# Recognition of a Chitinophaga aspartate racemase by a nanobody

The target, an aspartate racemase from Chitinophaga: MQVNNVSKKKLGIIGGMGSHAGVWLFNRITELSYAQKDQEYLDILVHNNSAIPDRTRAIVYKESSPLPELERSISIFNNSAVEVAVLACMTAHYYCEQLEQHFQGKILSAVNLVQEELTTNPLYTGKKKIGIIGSTGLLRSGIYQQRLEPLGYEVVTLNETEQEEFFMRPIYMDGGIKSGCLTDEVKQMFCCQVPILVSKGAEVVIGACSEVPLVMKGSMVVPFIDAFELLARKTVEYCYYGARTISKIKN

The starting binder, a 122-residue nanobody: DVQLVESGGGLVQPGGSLRLSCAASGRTSSIFQMGWFRQAPGKEREFIGAIVPIVGITYYALSEKGRFTISRDNSKNTLYLQMNSLRPEDTAVYYCAAQENDNKTFGSVDYWGQGTLVTVSS

Predicted starting complex, target first:
Amino acid sequence: MQVNNVSKKKLGIIGGMGSHAGVWLFNRITELSYAQKDQEYLDILVHNNSAIPDRTRAIVYKESSPLPELERSISIFNNSAVEVAVLACMTAHYYCEQLEQHFQGKILSAVNLVQEELTTNPLYTGKKKIGIIGSTGLLRSGIYQQRLEPLGYEVVTLNETEQEEFFMRPIYMDGGIKSGCLTDEVKQMFCCQVPILVSKGAEVVIGACSEVPLVMKGSMVVPFIDAFELLARKTVEYCYYGARTISKIKN
Amino acid sequence: DVQLVESGGGLVQPGGSLRLSCAASGRTSSIFQMGWFRQAPGKEREFIGAIVPIVGITYYALSEKGRFTISRDNSKNTLYLQMNSLRPEDTAVYYCAAQENDNKTFGSVDYWGQGTLVTVSS
Repeated sequence: MQVNNVSKKKLGIIGGMGSHAGVWLFNRITELSYAQKDQEYLDILVHNNSAIPDRTRAIVYKESSPLPELERSISIFNNSAVEVAVLACMTAHYYCEQLEQHFQGKILSAVNLVQEELTTNPLYTGKKKIGIIGSTGLLRSGIYQQRLEPLGYEVVTLNETEQEEFFMRPIYMDGGIKSGCLTDEVKQMFCCQVPILVSKGAEVVIGACSEVPLVMKGSMVVPFIDAFELLARKTVEYCYYGARTISKIKN
Repeated sequence: DVQLVESGGGLVQPGGSLRLSCAASGRTSSIFQMGWFRQAPGKEREFIGAIVPIVGITYYALSEKGRFTISRDNSKNTLYLQMNSLRPEDTAVYYCAAQENDNKTFGSVDYWGQGTLVTVSS
């Protein structure tokens, strides 16, 4: 029986946070898959759960919690023999510990993957000031600060006025990125965050939101880590190579 | 298309100053930021600094020690590099660069000038 190949992990994607970001992640994982025919692609369950409450409003303003709907998506994955889960929203990673208590498989955390990339890749040797592009909810949650600062990094962020003008407004305004509008004006305002963070001394910039891949791909001057792209790449690697590691190493 | 033309290069004594210009023409409304790079003989091209006109921010490579200042004349679509206290190790070809709003490639520059040579004699 090849429906759930032992060498390939069954993947679940929790989308709907926003829907376009979830579609992007599914598409990107498919593009990166090691497949030349249909049967070599991953077995993927996508739950586009548009009912999940806003993550920033829950964290910052204590409004309705995303956790019950996130747990409902996890229950669907448990009942469908999903082995690996990913969240198509960086701010939702705030809830990963609670979700791990209920999920029978493994959640791949983009926050952990970014930290591992910074500490293991020689490109980042000696870089200490890390700029973060993320929702106000993500930044106030402290999950990147808590992961990185004990390792000797300094997290650099936009101030409140800059965060509203260059992150929150372009994402959430009427006609903004969450509604699927990708005008040049919206992209340009969102992209200004990188130069601003570099002017504050950032030596690496992390795009830590699921909308980054929809709008921007890099920077002119400092290394840029697209956390959502990194998540896609590491998800493919984990799902394909977990059972094939020895044969891949030997070529 | 966008065209970038540098000028103002030449020979200068150590401790001297020089101002480079970069005139931008063509479809300049698509430009998000403009900057300066240089390439010394036998070395890789290195970033000096850039300006983002929409927010009025200039920023510089961390290795930059404050001897260079970037400015822009919006009415003429001209980028400047003021270089002060020049040293022999500043000898390089200096390139104007521009990046469009729709940056699809990590670390990309969309347009390069042909470069202008600066020689600091010792």

The site has two parts. A helical surface of the target presents Asp184, Lys187 and Gln188, followed by a largely nonpolar stretch containing Cys191, Cys192, Pro195 and Val198. Beside it, a target loop runs from Met216 to Val221.

In the starting binder, Phe32 of CDR1 and several CDR2 residues, including Tyr59, cover the helical surface. Gln33 of CDR1, framework residues Phe37 and Phe47, and Gln99 and Val109 of CDR3 gather around target Met220. Numbering is sequential along each chain and follows no antibody scheme, so any residue above 122 is the target's.

All structures and effects of substitution described here come from computation, not measurement. Each variant is compared with its parent sequence, the best design up to that point.

## 1. Positions 33, 54, 103 and 106

Gln33 to Asn, Ile54 to Lys, Asn103 to Glu and Phe106 to Gly together give a predicted loss of affinity. In the parent sequence, Gln33 rests on target Met220, Ile54 on Gln188 and Phe106 on Gly218. Trimming side chains that meet the loop may cost packing, but the variant cannot be placed reliably and no single substitution can be blamed.

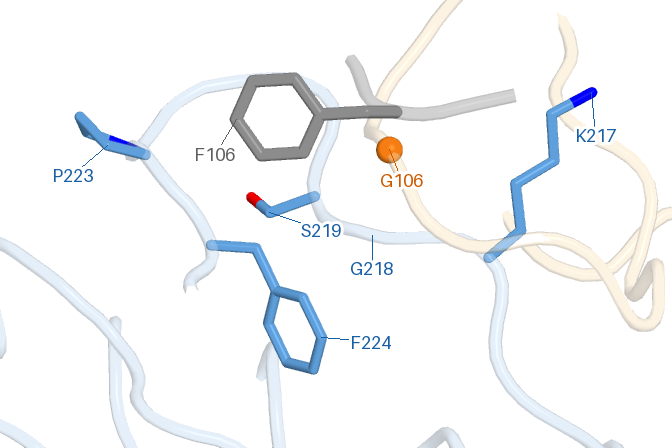
Phe106 to Gly near target Lys217, Gly218 and Ser219, with the old side chain gray, the new residue orange and the target blue. Dashes in these pictures mark polar contacts in a single prediction; a bond that most other predictions lack is treated as absent in the text.

## 2. Positions 31, 57, 59 and 109

The variant with Ile31 to Leu, Ile57 to Arg, Tyr59 to Lys and Val109 to Leu is expected to be a much weaker binder. It has no dependable binding geometry. The parent's Ile57 lies against target Ile196, and Tyr59 covers Pro195, Val198, Ser199 and Val221. Two positive charges probably suit this mostly nonpolar patch poorly.

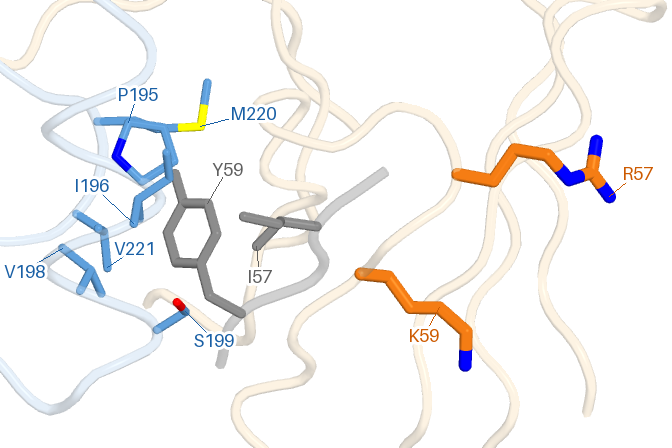
Tyr59 to Lys and Ile57 to Arg, laid onto the parent's pose near target Pro195, Ile196 and Val198.

## 3. Position 101

Asn101 to Val, in CDR3, is predicted to be advantageous. The asparagine hydrogen-bonds to target Gln188, whereas valine gives up that bond and packs against Asp184, Lys187 and Gln188. Even polar side chains offer methylene groups for packing, and the broader contact apparently outweighs both the lost bond and a new approach of binder Asp102 to the like-charged Asp184. Val101 is carried forward.

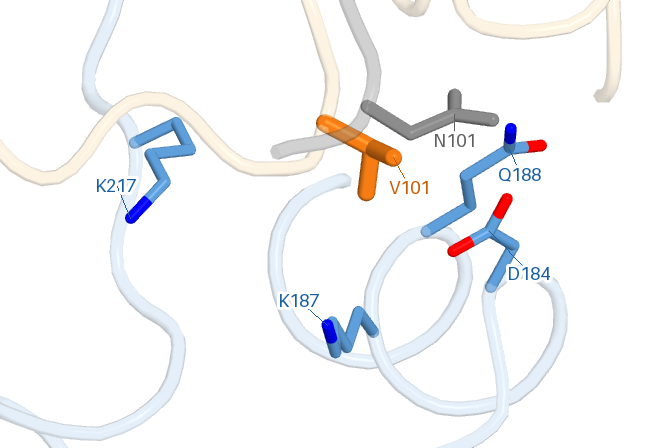
Asn101 to Val beside target Asp184, Lys187 and Gln188.

## 4. Positions 29, 32, 33 and 59

With Ser29 to Asn, Phe32 to His, Gln33 to Arg and Tyr59 to Pro, predicted affinity is far lower, and no credible complex emerges. The variant replaces both aromatic residues that meet target Pro195 and puts a charge where Gln33 contacts Met220 and bonds to the Gly218 backbone. Proline may also distort the binder's own backbone. Any of these could contribute.

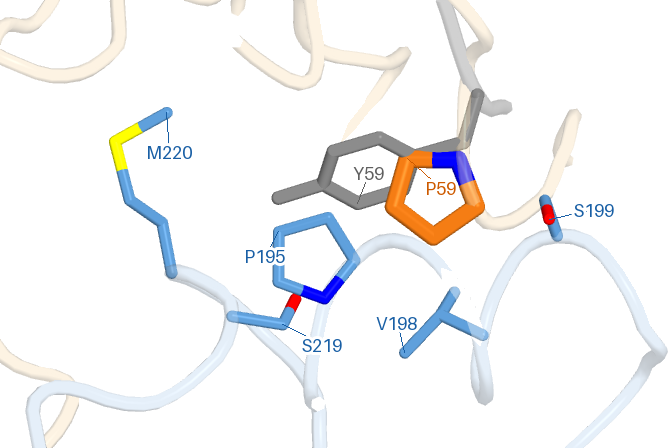
Tyr59 to Pro, laid onto the parent's pose near target Pro195, Val198 and Ser199.

## 5. Positions 54, 99, 106 and 110

Ile54 to Lys, Gln99 to Glu, Phe106 to Gly and Asp110 to Ala bring a predicted gain. The binder shifts on the target. Glu99 adds a hydrogen bond to the backbone of target Met220, while Ala110 and Ala97 join the packing around that methionine. Phe106 had come to lie on Met216, Phe224 and Asp226, whereas glycine bonds backbone to backbone with Met216 and Lys217. Lys54 only grazes Glu185 and Gln188.

Binder Asp102 loses its salt bridge to Lys187 but escapes Asp184, and both it and Asn103 gain backbone hydrogen bonds to Lys187. A closer fit of CDR3 plausibly explains the gain, though credit belongs to the set. All four substitutions enter the parent sequence.

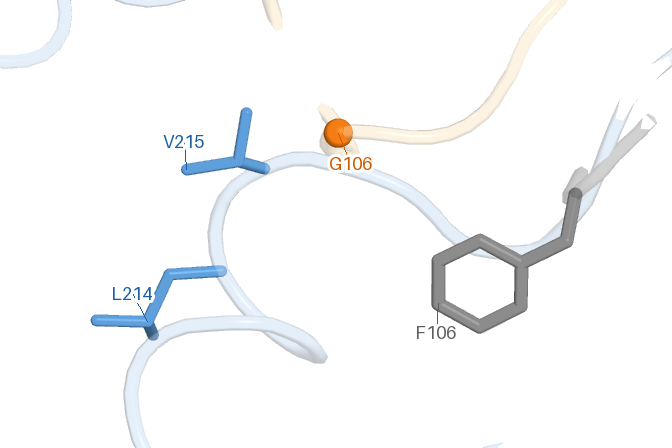
Phe106 to Gly near target Leu214 and Val215, with the old binder laid onto the new pose.

## 6. Position 106

Gly106 to Leu is predicted to be tolerated, with no clear change in affinity. Leucine brushes target Lys187, Val215 and Met216, while the glycine's backbone bonds and the bond from Asn103 to Lys187 disappear. The contacts do not explain why this costs so little, but glycine appears not to be essential. The parent sequence keeps Gly106.

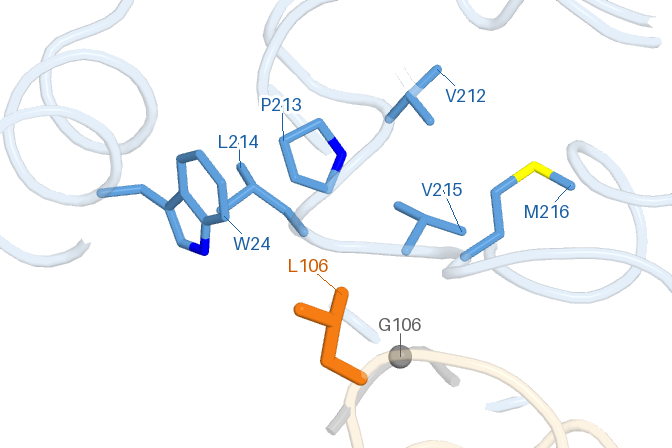
Gly106 to Leu near target Leu214, Val215 and Met216.

## 7. Positions 32, 54, 55 and 103

Combining Phe32 to Leu, Lys54 to His, Val55 to Ser and Asn103 to Arg is predicted to be severely damaging, and leaves the binder's position uncertain. In the parent, Phe32 spans target Gln188, Cys191, Cys192 and Pro195, Val55 meets Cys192, and Asn103 bonds to Asp184 and Lys187. Reduced nonpolar coverage of the helix is one possible cause, and an arginine near Lys187 is another.

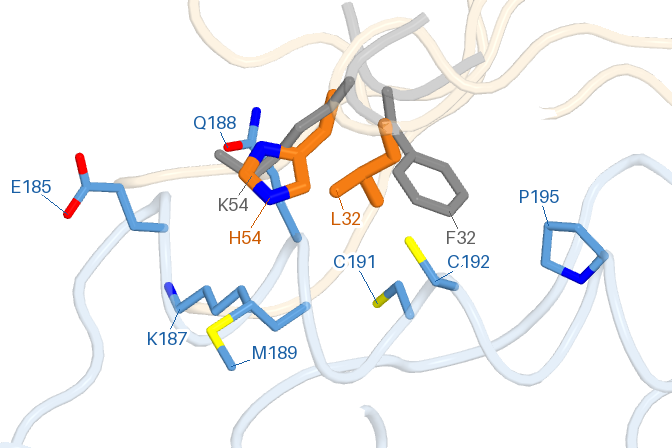
Phe32 to Leu and Lys54 to His near target Gln188, Cys191, Cys192 and Pro195.

## 8. Position 33

Gln33 to Leu alone causes a large predicted loss. Leucine keeps the contact with target Met220 and adds Pro195 and Val221, but the neighboring Phe32 loses Cys192 and Pro195, and Asn103 loses its backbone bond to Lys187. The branched side chain seems to gain its contacts at the expense of more valuable ones.

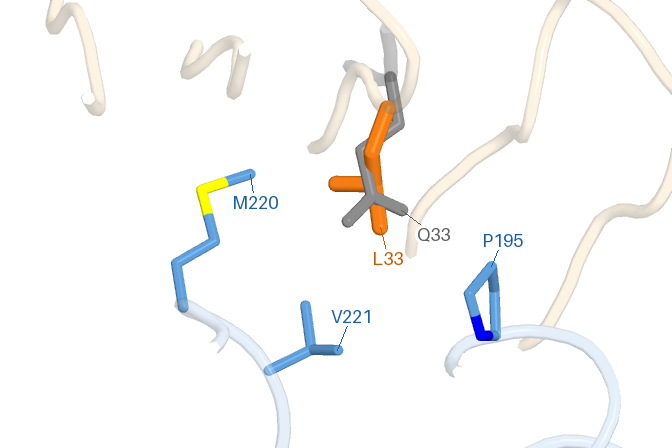
Gln33 to Leu beside target Pro195, Met220 and Val221.

## 9. Positions 31, 33, 57 and 106

Ile31 to Thr, Gln33 to Phe, Ile57 to Ala and Gly106 to Ile yield what is expected to be a weaker binder. Like leucine, Phe33 reaches target Pro195 and Val221 while Phe32 lets go of Cys192 and Pro195. Ala57 no longer reaches Ile196, and Ile106 trades backbone bonds for packing against Leu214, Val215 and Lys217. The repeated disturbance of Phe32 points to position 33, although the other substitutions may add to or soften the loss.

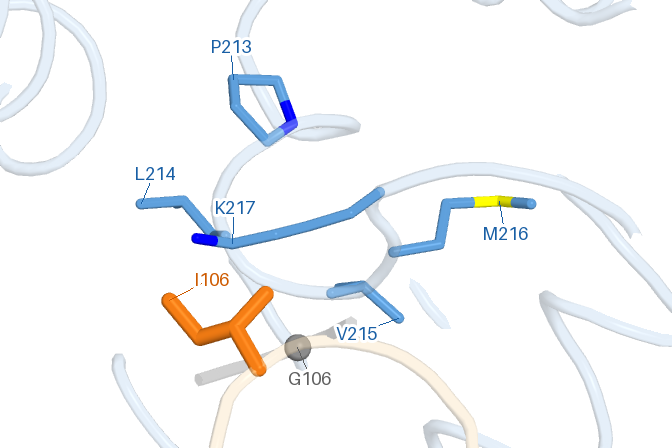
Gly106 to Ile beside target Leu214, Val215 and Lys217.

## 10. Positions 99 and 107

After Glu99 to Asn and Gly107 to Glu, predicted affinity is much lower. The shorter Asn99 still touches target Met220 but no longer bonds to its backbone, and Glu107 finds no steady partner. The binder shifts, taking Ala97 off Met220 and breaking the backbone bonds to Lys187. The lost bond at position 99 is a plausible trigger, but this pair does not isolate it.

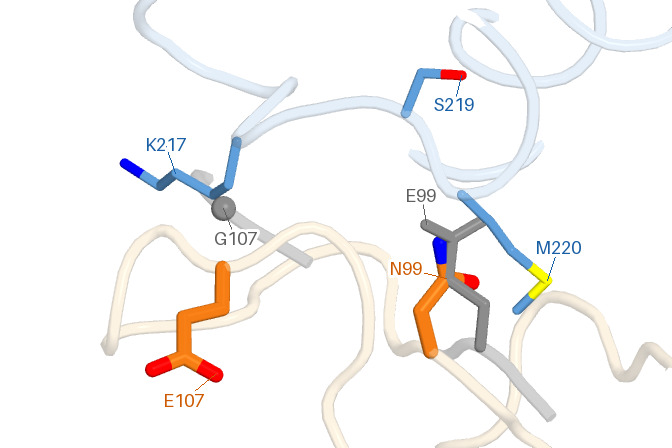
Glu99 to Asn and Gly107 to Glu near target Lys217, Ser219 and Met220.

## 11. Positions 104 and 107

With Lys104 to Asp and Gly107 to Glu, the nanobody is expected to be a stronger binder. Before and after, these CDR3 positions only skim target Lys187 and Lys217, respectively. Elsewhere, binder Lys54 settles on Gln188 and Ser108 on Gly218, while Val52 eases off Pro195, and Val101 and Asp102 off Lys187.

Acidic groups near two lysines may provide attraction without a direct salt bridge. Both substitutions are carried forward, and the result suggests that Asn99 was the main liability in the previous variant.

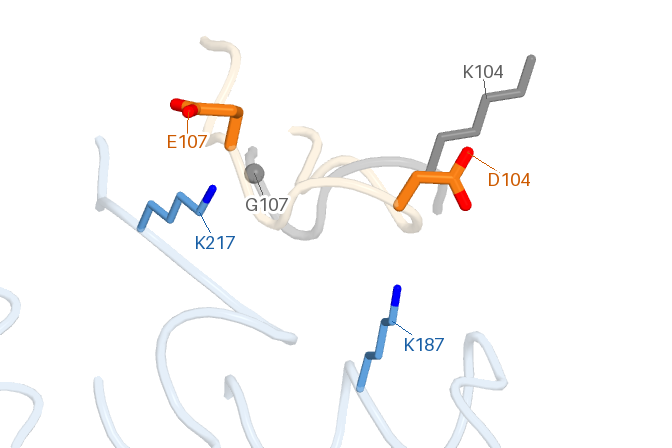
Gly107 to Glu and Lys104 to Asp near target Lys187 and Lys217.

## 12. Positions 33 and 105

Pairing Gln33 to Leu with Thr105 to Asp is predicted to be strongly damaging. Leu33 touches target Met220 and Val221, Asp105 lacks the threonine's backbone bond to Lys217, and binder Val55 and Ile57 leave Cys192. A restored salt bridge from Asp102 to Lys187 does not compensate. Leucine at 33 again accompanies poorer coverage of the helix, although Asp105 may share the blame.

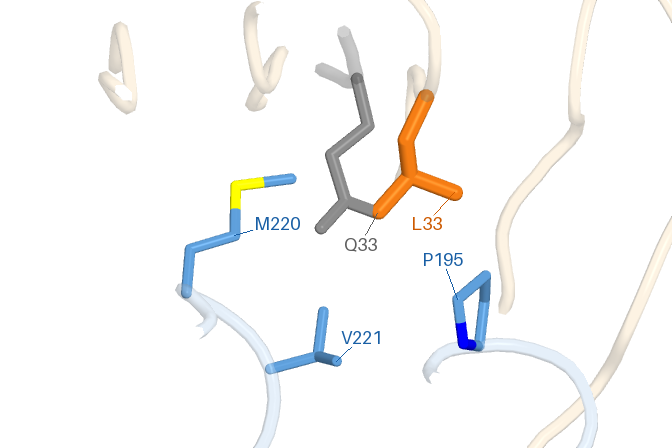
Gln33 to Leu with target Pro195, Met220 and Val221.

## 13. Position 99

Glu99 to Ala produces a large predicted loss, and the complex can no longer be modelled with confidence. Glutamate lies against target Ser219 and Met220 and hydrogen-bonds to the Met220 backbone. A methyl group has neither that reach nor a polar tip, so this single substitution supports a role for Glu99 as an anchor.

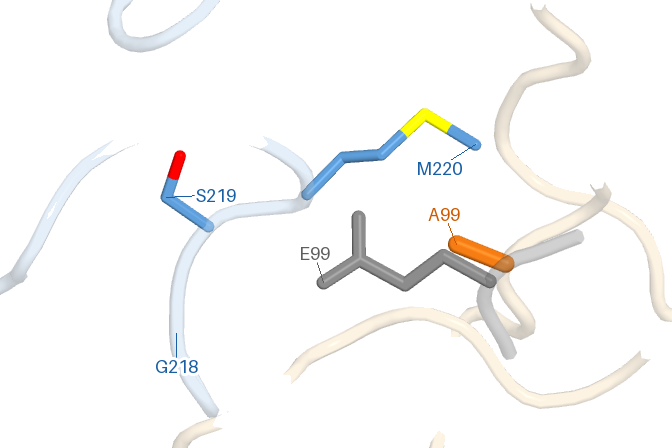
Glu99 to Ala near target Gly218, Ser219 and Met220.

## 14. Positions 103 and 108

Asn103 to Pro and Ser108 to Asn leave predicted affinity essentially unchanged. Pro103 retains the backbone bond to target Lys187, and Asn108 sits on Gly218 as serine does, although Thr105 loses its bond to Lys217. A contact made through the backbone can survive a change of side chain, which may explain the tolerance. Neither substitution is kept.

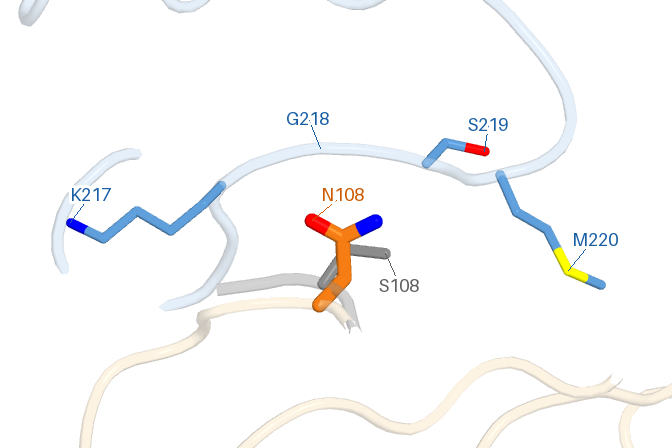
Ser108 to Asn beside target Lys217, Gly218 and Ser219.

## 15. Position 52

Val52 to Ile, in CDR2, lowers predicted affinity. Valine makes only glancing contact with target Cys192 and Pro195. Isoleucine packs against Pro195, but binder Ile57 loses Cys192. One extra carbon may be enough to crowd this part of the interface.

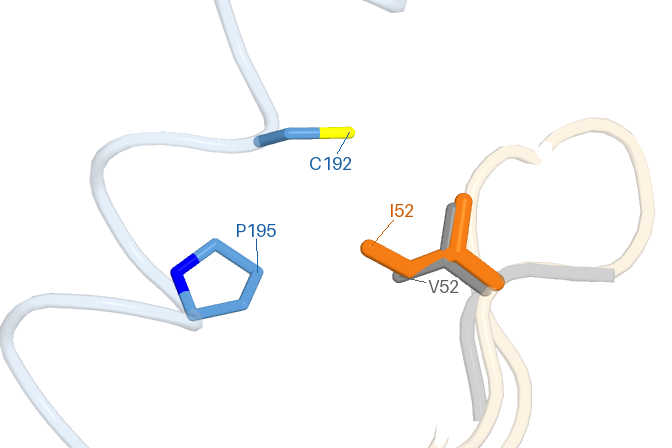
Val52 to Ile beside target Cys192 and Pro195.

## 16. Positions 57 and 59

Ile57 to Leu with Tyr59 to Met is expected to give a far weaker binder. Position 57 moves from target Cys192 to Pro195 and Ile196. Met59 meets the same residues as tyrosine, yet framework Phe37 loses Val221 and Phe47 loses Val198. Both replacements are hydrophobic, so shape probably matters here: a flexible chain may not stand in for a flat ring, nor one branching pattern for another.

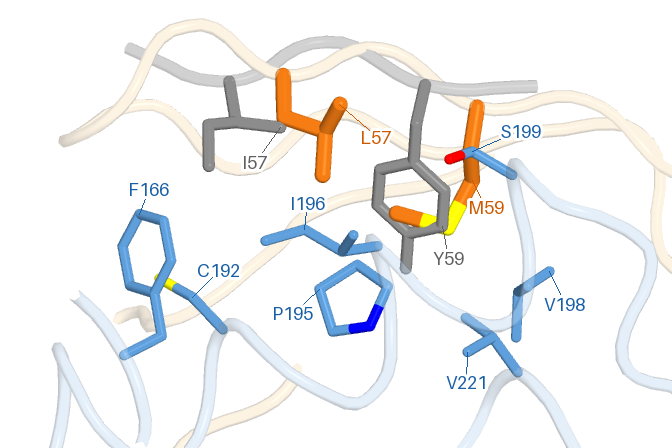
Tyr59 to Met and Ile57 to Leu near target Cys192, Pro195, Ile196 and Val198.

## 17. Positions 59, 102, 103 and 108

Tyr59 to His, Asp102 to Lys, Asn103 to Tyr and Ser108 to Gly result in a steep predicted loss. His59 touches target Pro195 and Val221 but abandons Val198 and Ser199. Tyr103 leans on Lys187 without the backbone bond, Lys102 brings a like charge near that lysine, and Gly108 leaves Gly218. These effects cannot be separated.

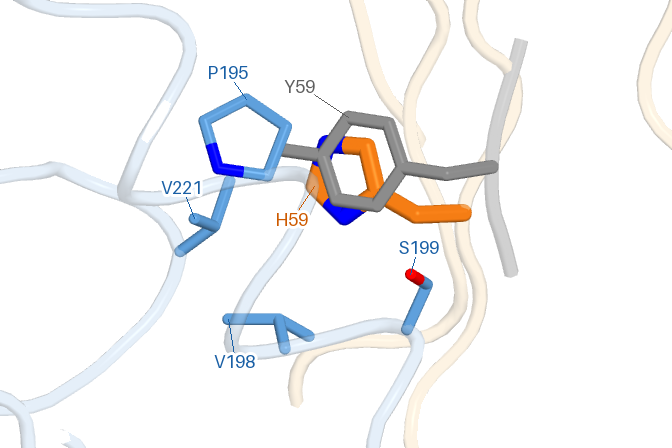
Tyr59 to His near target Pro195, Val198, Ser199 and Val221.

## What the target favors

The best design is variant 11: DVQLVESGGGLVQPGGSLRLSCAASGRTSSIFQMGWFRQAPGKEREFIGAIVPKVGITYYALSEKGRFTISRDNSKNTLYLQMNSLRPEDTAVYYCAAEEVDNDTGESVAYWGQGTLVTVSS

It carries Lys54, Glu99, Val101, Asp104, Gly106, Glu107 and Ala110. Its interface is modelled with confidence, and its predicted affinity is far higher than that of the starting nanobody.

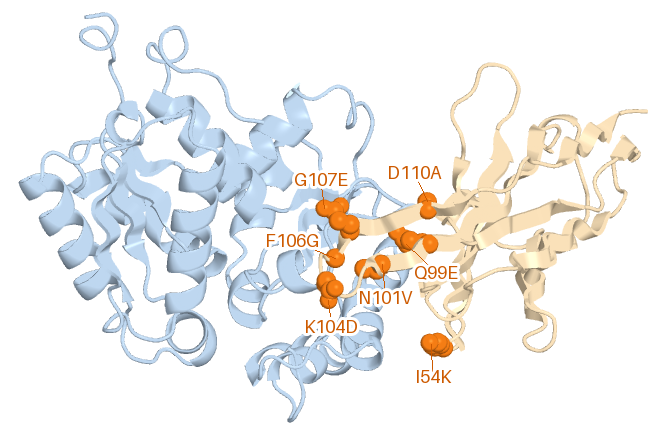
The final complex, with the target pale blue, the binder pale orange and the side chains that differ from the start as orange spheres.

On the target's helical surface, the predictions favor binder Phe32 and Tyr59, with the β-branched Val52, Val55 and Ile57 around target Cys192 and Pro195. Every replacement of either aromatic residue accompanies a large predicted loss, though always alongside other substitutions. At binder position 101, valine is preferred to asparagine.

At the target loop, they favor enclosing Met220 with binder Gln33, Phe37, Ala97 and Ala110, while Glu99 reaches its backbone. The intervening CDR3 residues supply backbone bonds to target Lys187 and Lys217, and appear to benefit from the acidic pair at 104 and 107. Positions 103, 106 and 108 accept some variation.

The predictions argue against shortening Glu99, placing a large hydrophobic residue at 33 or enlarging Val52, and less directly against positive charges on the nonpolar patch or near Lys187. An added contact is a poor bargain when it pulls a neighboring residue off the target.